# Side chains at the interface of a minibinder and a Streptomyces DUF6415 protein

A lone phenylalanine was the only aromatic residue in an otherwise aliphatic and polar site on the target, a DUF6415 family natural product biosynthesis protein from Streptomyces.

Target sequence: MKPLEAIVDDIGDVLAEQDPRESEFGEIAERLRGDLLRLVVIANAAGDGDGDAEVCRHLQRAHTLRSEALPDGSRQALGHLRRMAGVVNDLFERLAETNIVKEVG

Starting minibinder, 68 residues: DYLRRLMRPHRPVVRRFKRATGTDPDAEDAEAAEAAAGSPAGQRRIRRLQSQIRPYLRPIKEFLRRAQ

Predicted starting complex, target first:
């Protein structure tokens, strides 16, 4: 199942909590990749055909970030996680603003 | 509409976080911001922003939990 609360937890792990430990980077990246995919599916299913340029831009970035491997350096990998969480957050905020996620459950 | 109201004040804080960490993909100064984020002052700024984001996420999570 796709509880939206879990997506917000993943956002918080990167943006709102102390930086994750290096041992956690892989797990967090995997969760964020799943989150990106789910939000892309939700946005596409909503049929946002009026050409919301912000959503389209975020979807493009989600596809790019989801496919990239984590960099080997700890600082670079953390930056990548932050970019992924940022897009997850931005997509979620945009979908909430348009009421798409209002009653998903 | 309640979720939208919860997200409104959260958005500018996240934007500031992305600028401070050099992770805003639309920013032209991301390389310089990433370098500054490595400094002690940059790290303090990032931790402050993280502490500002945290309280916004809690009510959002509670709303989603109840709305399901």
């Amino acid at each position: 199942m796709k509880p939206l609360e879990a997506i917000v937890d993943d956002i918080g792990d990167v943006l709102a909590e102390q930086d994750p430990r290096e041992s956690e980077f892989g797990e967090i990246a995997e969760r964020l990749r799943g989150d990106l995919l789910r939000l892309v599916v939700i946005a596409n299913a909503a049929g946002d055909g009026d050409g919301d340029a912000e959503v389209c831009r975020h979807l493009q970035r989600a596809h790019t970030l989801r496919s990239e491997a984590l960099p080997d350096g700890s600082r670079q990998a953390l930056g990548h996680l932050r970019r992924m969480a940022g897009v997850v957050n931005d997509l979620f905020e945009r979908l909430a603003e348009t009421n798409i996620v209002k009653e998903v459950g | 509409d309640y979720l939208r109201r919860l997200m409104r004040p959260h958005r500018p804080v996240v934007r500031r976080f992305k600028r401070a960490t050099g992770t805003d993909p639309d920013a032209e100064d991301a390389e310089a911001a990433e370098a500054a984020a490595g400094s002690p002052a940059g790290q303090r700024r990032i931790r402050r922003l993280q502490s500002q984001i945290r309280p916004y996420l809690r009510p959002i999570k509670e709303f989603l939990r109840r709305a399901q």

That phenylalanine, target Phe92, met Leu3 and Met7 from the binder's first helix and Leu64 from its third. The first helix continued along the target toward Arg82, while the third lay across target Val8, Leu15 and Ala16. All structures were predicted, and each outcome came from comparing computed interfaces, with nothing measured.

## 1. Variant p.Leu3Trp

The replacement p.Leu3Trp ranked better than the starting design and became the running best. Near the beginning of the first helix, leucine had rested against target Phe92, Ala96 and Val101. Tryptophan kept the first two and reached Glu97 in place of Val101. Its broad ring may have covered this patch well enough to offset losses elsewhere, including a hydrogen bond from binder Arg4 to the backbone of target Glu97.

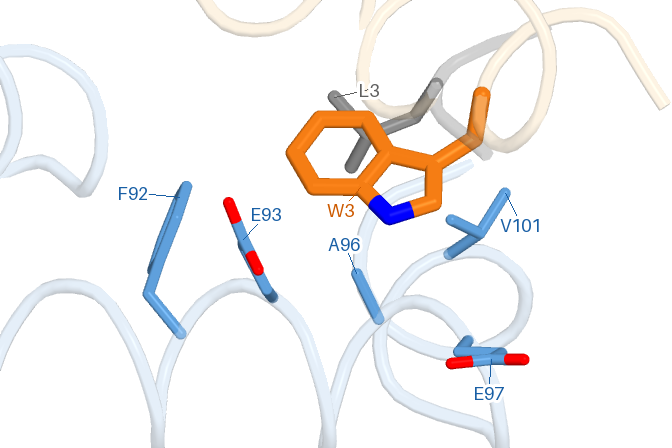
The replacement p.Leu3Trp, with the old side chain gray, the new one orange, and target residues including Phe92, Ala96, Glu97 and Val101 blue. In every panel, a dashed line is a polar contact in that particular model; the text counts only contacts that most of the models share.

## 2. Variant p.Leu57Trp

With p.Leu57Trp, the design ranked far worse than the running best. In the third helix, leucine had touched target Val8, and tryptophan added Ile11 and Gly12. However, binder His10 and Val14 both lost target Asn89, and binder Gln50 lost target Leu15. The bulky ring may have gained local contact by unsettling the wider fit.

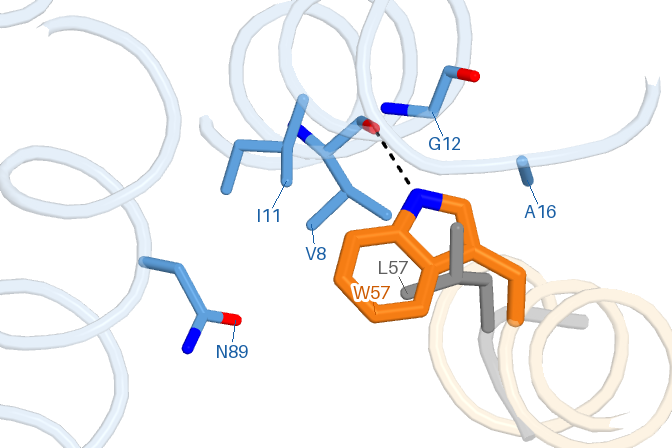
The replacement p.Leu57Trp with target Val8, Ile11, Gly12, Ala16 and Asn89.

## 3. Variant p.Arg11Pro, p.Arg47Glu, p.Arg65His

Together, p.Arg11Pro, p.Arg47Glu and p.Arg65His ranked far worse and were discarded. Binder Arg11 had formed a salt bridge with target Glu93, Arg65 had leaned on target Glu5, and Arg47 had lacked a steady partner. The variant could not be placed reliably on the target. Proline removes the charge and can disrupt a helix, which made it a plausible but unisolated cause.

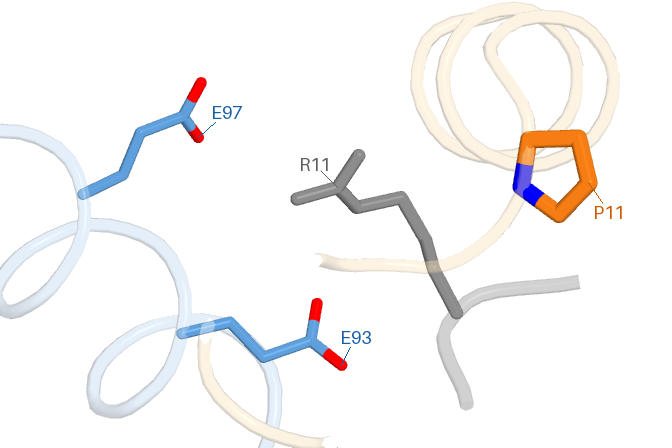
The replacement p.Arg11Pro, laid onto the earlier pose, with target Glu93 and Glu97.

## 4. Variant p.His10Lys

The single replacement p.His10Lys ranked far worse, so histidine stayed. From the first helix it had hydrogen-bonded to target Asn89, whereas the lysine variant had no dependable predicted position. A long, flexible cation may have been a poor substitute for a compact ring that can both donate and accept hydrogen bonds.

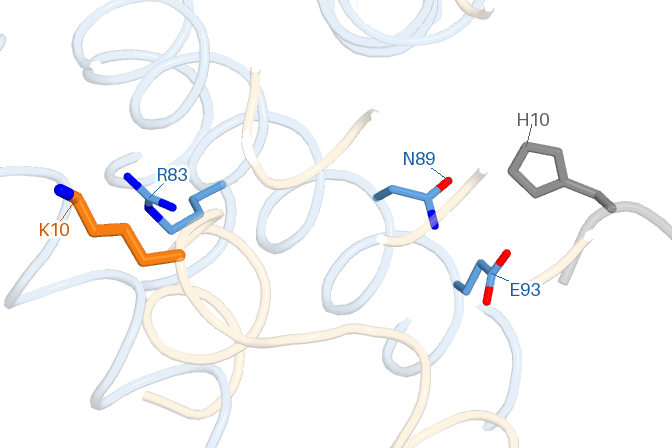
The replacement p.His10Lys, overlaid on the earlier pose, with target Arg83, Asn89 and Glu93.

## 5. Variant p.Gly22Asp

A far worse ranking followed p.Gly22Asp, which was dropped. Glycine, in the loop after the first helix, had only grazed target Arg83, and the variant's placement was uncertain. Contacts did not explain the result, though the loop may have needed backbone angles that glycine adopts most easily.

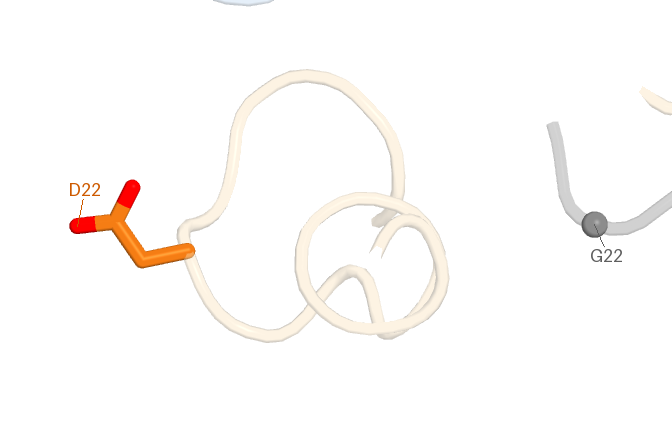
The replacement p.Gly22Asp on the earlier pose, with no target residue near enough to draw.

## 6. Variant p.Gln50Asp

The variant p.Gln50Asp ranked far worse and left the running best unchanged. In the third helix, glutamine had packed against target Leu15 and Ala16 while hydrogen-bonding to Asp19 and the Glu17 backbone. No trustworthy arrangement emerged with aspartate, which is shorter, lacks the amide donor and would probably have been repelled by these acidic neighbours.

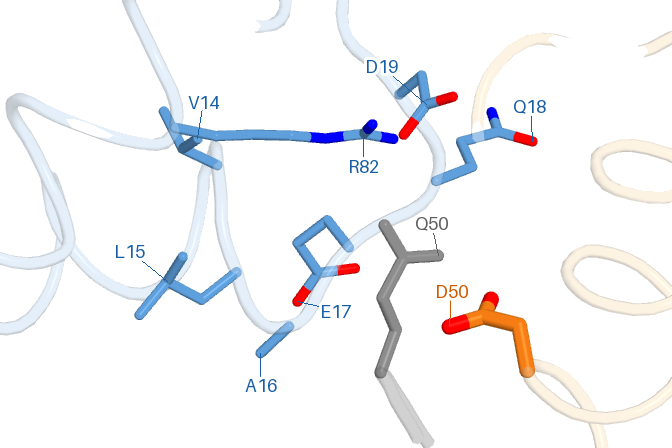
The replacement p.Gln50Asp, set on the earlier pose, with target Leu15, Ala16, Glu17 and Asp19.

## 7. Variant p.Val14His

After p.Val14His the design ranked far worse, and valine was retained. This first-helix residue had sat against target Asn89, but the histidine variant gave no reliable complex. A larger, polar ring may not have fitted where the helices approached each other.

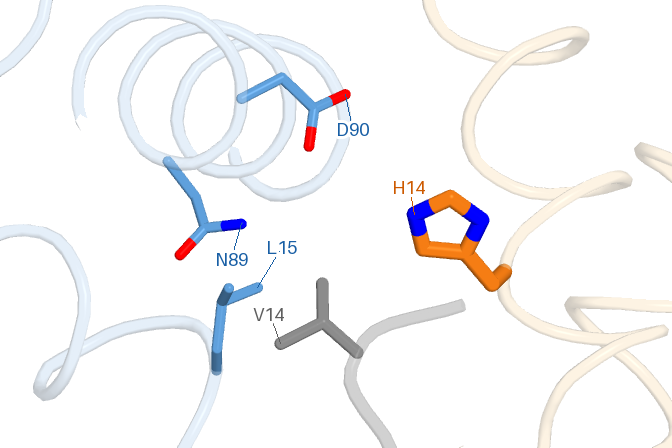
The replacement p.Val14His, superimposed on the earlier pose, with target Leu15, Asn89 and Asp90.

## 8. Variant p.Met7Lys, p.Thr23Tyr, p.Lys61Tyr

The combination of p.Met7Lys, p.Thr23Tyr and p.Lys61Tyr ranked far worse and was set aside. Binder Met7 had touched target Glu93, Thr23 had lain against target Arg82 and Arg83, and Lys61 had contacted target Val8 and paired with Asp9. The new contacts were too uncertain to read. Losing that salt bridge, crowding the loop or putting a charge in place of methionine could each have contributed.

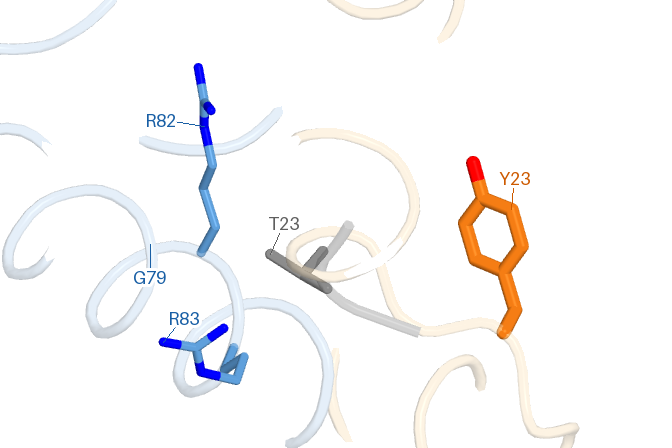
The replacement p.Thr23Tyr on the earlier pose, with target Gly79, Arg82 and Arg83.

## 9. Variant p.Ala32Glu, p.Gly38Gln, p.Phe63Thr

The variant carrying p.Ala32Glu, p.Gly38Gln and p.Phe63Thr ranked better, and all three joined Trp3 in the running best. In the second helix, where glycine had made no steady contact, Gln38 lay against target Arg75 and hydrogen-bonded to it. Binder position 32 remained without a partner, and position 63 gave up a faint touch on target Val101. Elsewhere, binder Met7 and Ile60 gained packing against target Phe92. The Arg75 contact offered a likely explanation, but no variant tested it alone.

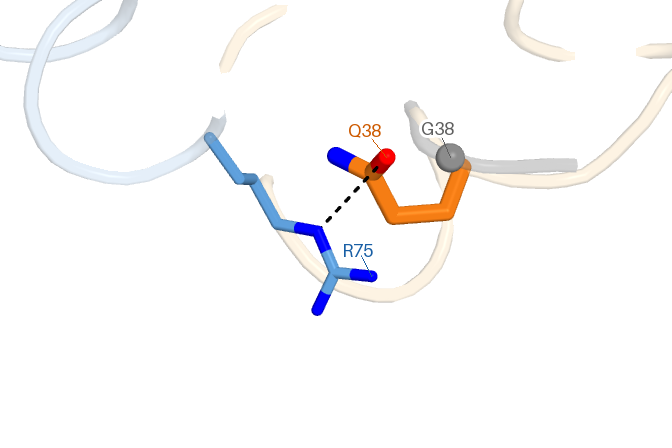
The replacement p.Gly38Gln beside target Arg75.

## 10. Variant p.Phe17Tyr, p.Pro25Trp, p.Arg54Tyr

Combining p.Phe17Tyr, p.Pro25Trp and p.Arg54Tyr made the design rank worse, and none was kept. Binder Tyr17 preserved the packing against target Leu15 and Arg82 and added a hydrogen bond to the latter. Binder Trp25 extended the loop's contact from target Arg61 to Leu65, Arg83 and Val87. Binder Tyr54, however, gave up arginine's salt bridge to target Glu17 and its hydrogen bond to the Ala16 backbone, while binder Met7 and Ile60 left target Phe92. Those losses may have outweighed the added aromatic surface.

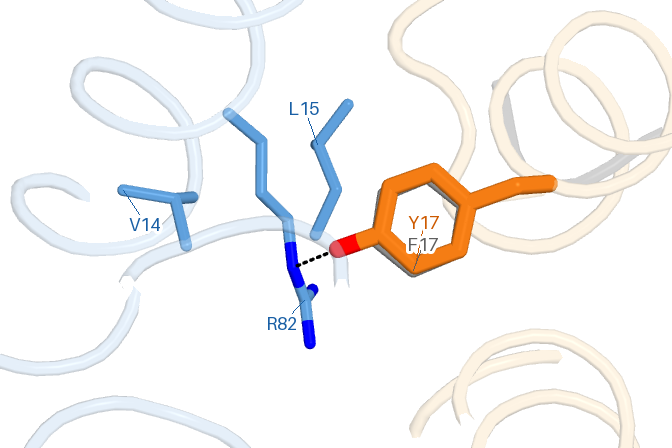
The replacement p.Phe17Tyr with target Val14, Leu15 and Arg82.

## 11. Variant p.Asp26Ala, p.Gln50Arg, p.Ile60Gln

The set p.Asp26Ala, p.Gln50Arg and p.Ile60Gln ranked far worse and went no further. Binder Asp26 had no steady partner at this stage, but Gln50 had hydrogen-bonded to target Glu17 and Asp19, and Ile60 had covered target Val8 and Phe92. The variant's position was unresolved. Arginine, like aspartate, may have failed to match glutamine's geometry, although a polar residue at position 60 could also have been responsible.

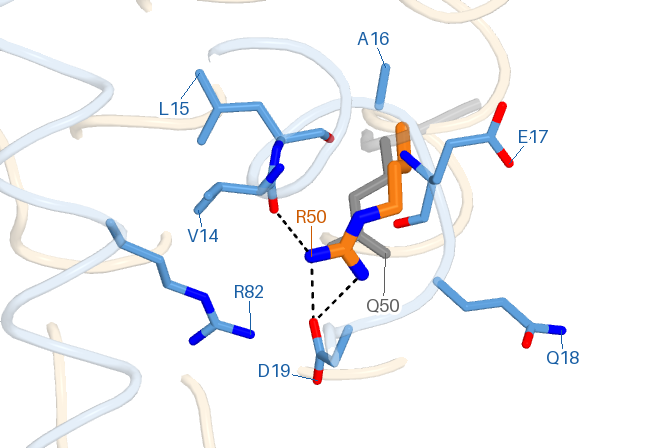
The replacement p.Gln50Arg with target Leu15, Ala16, Glu17 and Asp19.

## 12. Variant p.Thr23Ser, p.Gln38Phe, p.Arg54Ala

With p.Thr23Ser, p.Gln38Phe and p.Arg54Ala, the ranking was far worse, and the running best stood. Binder Thr23 had met target Arg82 and Arg83, Gln38 had engaged target Arg75, and Arg54 had held target Ala16 and Glu17. No convincing placement was found. Phenylalanine and alanine side chains cannot make the former polar bonds, which suggested a cause without singling out one replacement.

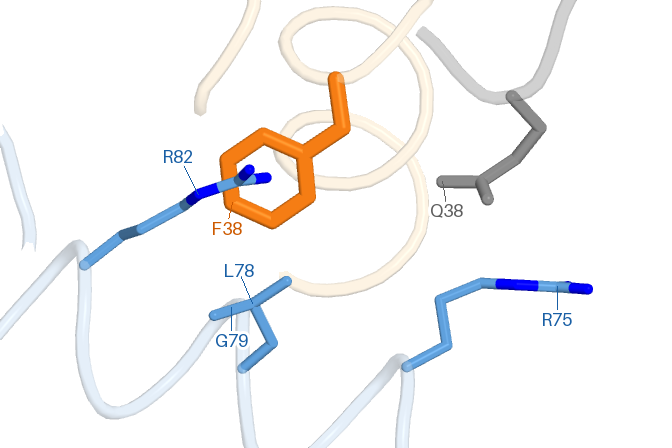
The replacement p.Gln38Phe, laid onto the earlier pose, with target Arg75, Leu78, Gly79 and Arg82.

## 13. Variant p.Ile53Val

On its own, p.Ile53Val ranked worse and was not adopted. Isoleucine in the third helix had spanned target Leu15 and Ala16, while valine reached only Ala16. Binder Gln50 and Arg54 also lost their hydrogen bonds to the target backbone. One extra carbon apparently helped to seat this whole stretch.

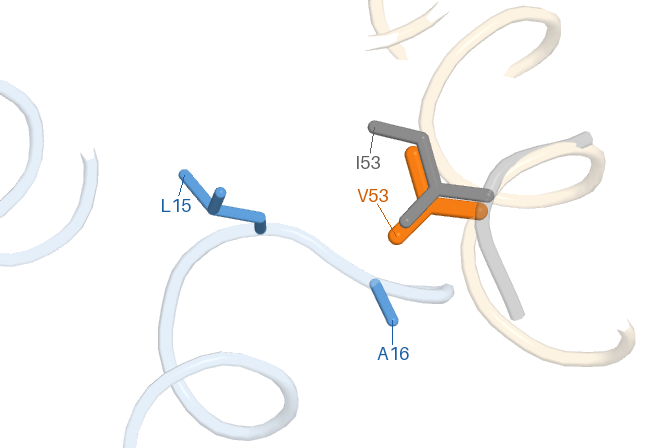
The replacement p.Ile53Val beside target Leu15 and Ala16.

## 14. Variant p.Pro9Gly

The design ranked better with p.Pro9Gly, which entered the running best. Neither residue made steady contact with the target. Elsewhere, binder Trp3 gained target Val101, while binder Met7 and Val14 lost target Phe92 and Asn89, respectively. These shifts gave no clear explanation, but removing proline may have relieved strain in the first helix.

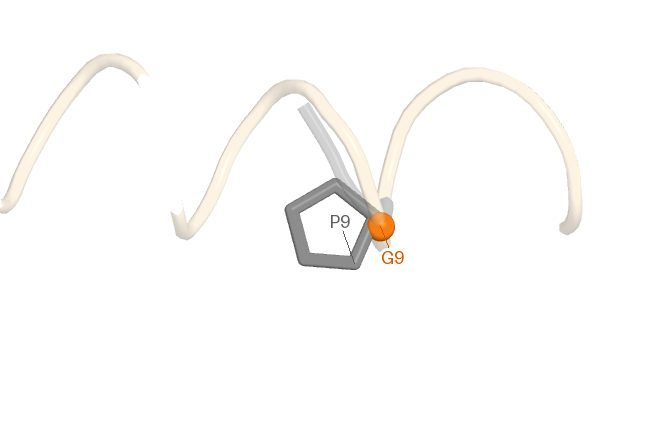
The replacement p.Pro9Gly, with no target residue close enough to show.

## 15. Variant p.Arg8Glu

The charge reversal p.Arg8Glu ranked worse, so arginine remained. This first-helix position had no steady target partner before or after, and contacts left the outcome unexplained. Longer-range repulsion from the acidic target surface was one possibility.

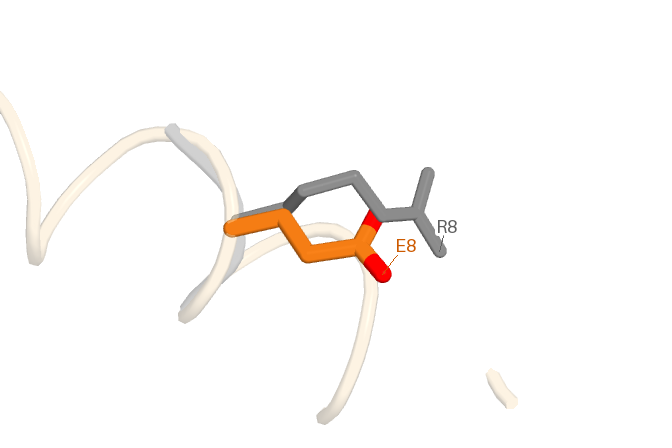
The replacement p.Arg8Glu, with no target residue within drawing distance.

## 16. Variant p.Asp1Ser, p.Ala35Glu, p.Pro55Gly

Made together, p.Asp1Ser, p.Ala35Glu and p.Pro55Gly ranked better and were carried forward. Binder Ser1 only brushed target Glu103 and Gly105, whereas aspartate had rested against the like-charged Glu103. In the second helix, Glu35 formed a salt bridge with target Arg75, where alanine had lacked a partner. Binder position 55 still made no steady contact, and binder Arg11 gained a salt bridge to target Glu54. Better charge matching and the removal of a helical proline may both have helped, but their effects were not separated.

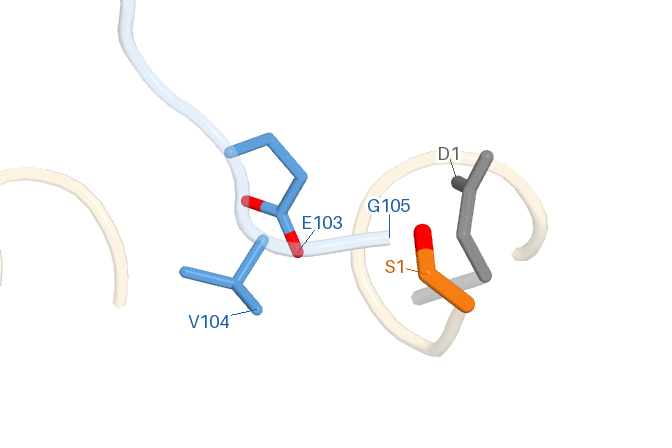
The replacement p.Asp1Ser with target Glu103, Val104 and Gly105.

## The final design and what the predictions favored

Variant 16 was the overall best and ranked far better than the start, with a confidently predicted interface. It carried p.Asp1Ser, p.Leu3Trp, p.Pro9Gly, p.Ala32Glu, p.Ala35Glu, p.Gly38Gln, p.Pro55Gly and p.Phe63Thr.

Final sequence: SYWRRLMRGHRPVVRRFKRATGTDPDAEDAEEAEEAAQSPAGQRRIRRLQSQIRGYLRPIKETLRRAQ

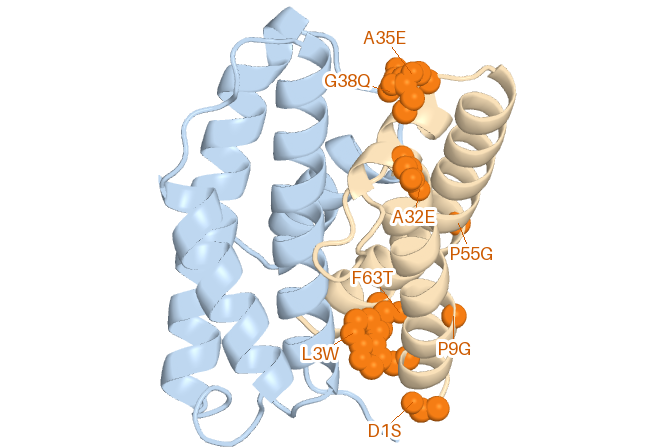
The whole final complex, with the target pale blue, the binder pale orange and side chains that differ from the start as orange spheres.

The predictions favored hydrophobic cover around target Phe92 and Ala96, supplied by a large aromatic at binder position 3 together with Met7, Ile60 and Leu64. Size mattered in both directions: isoleucine outranked valine at binder position 53, but leucine outranked tryptophan at 57. Near target Asn89, the preferred binder residues were His10 and a small Val14, with glycine at 22 in the following loop.

Among polar contacts, the predictions favored a neutral amide at binder position 50, facing target Glu17 and Asp19. The best design also set binder Arg11, Arg54 and Lys61 against target carboxylates, and binder Glu34, Glu35 and Gln38 around target Arg75, although none of these was tested alone. The rankings argued against acids at binder positions 8, 22 and 50, lysine at 10, bulky rings at 14 and 57, and proline at 9 and possibly other helical positions.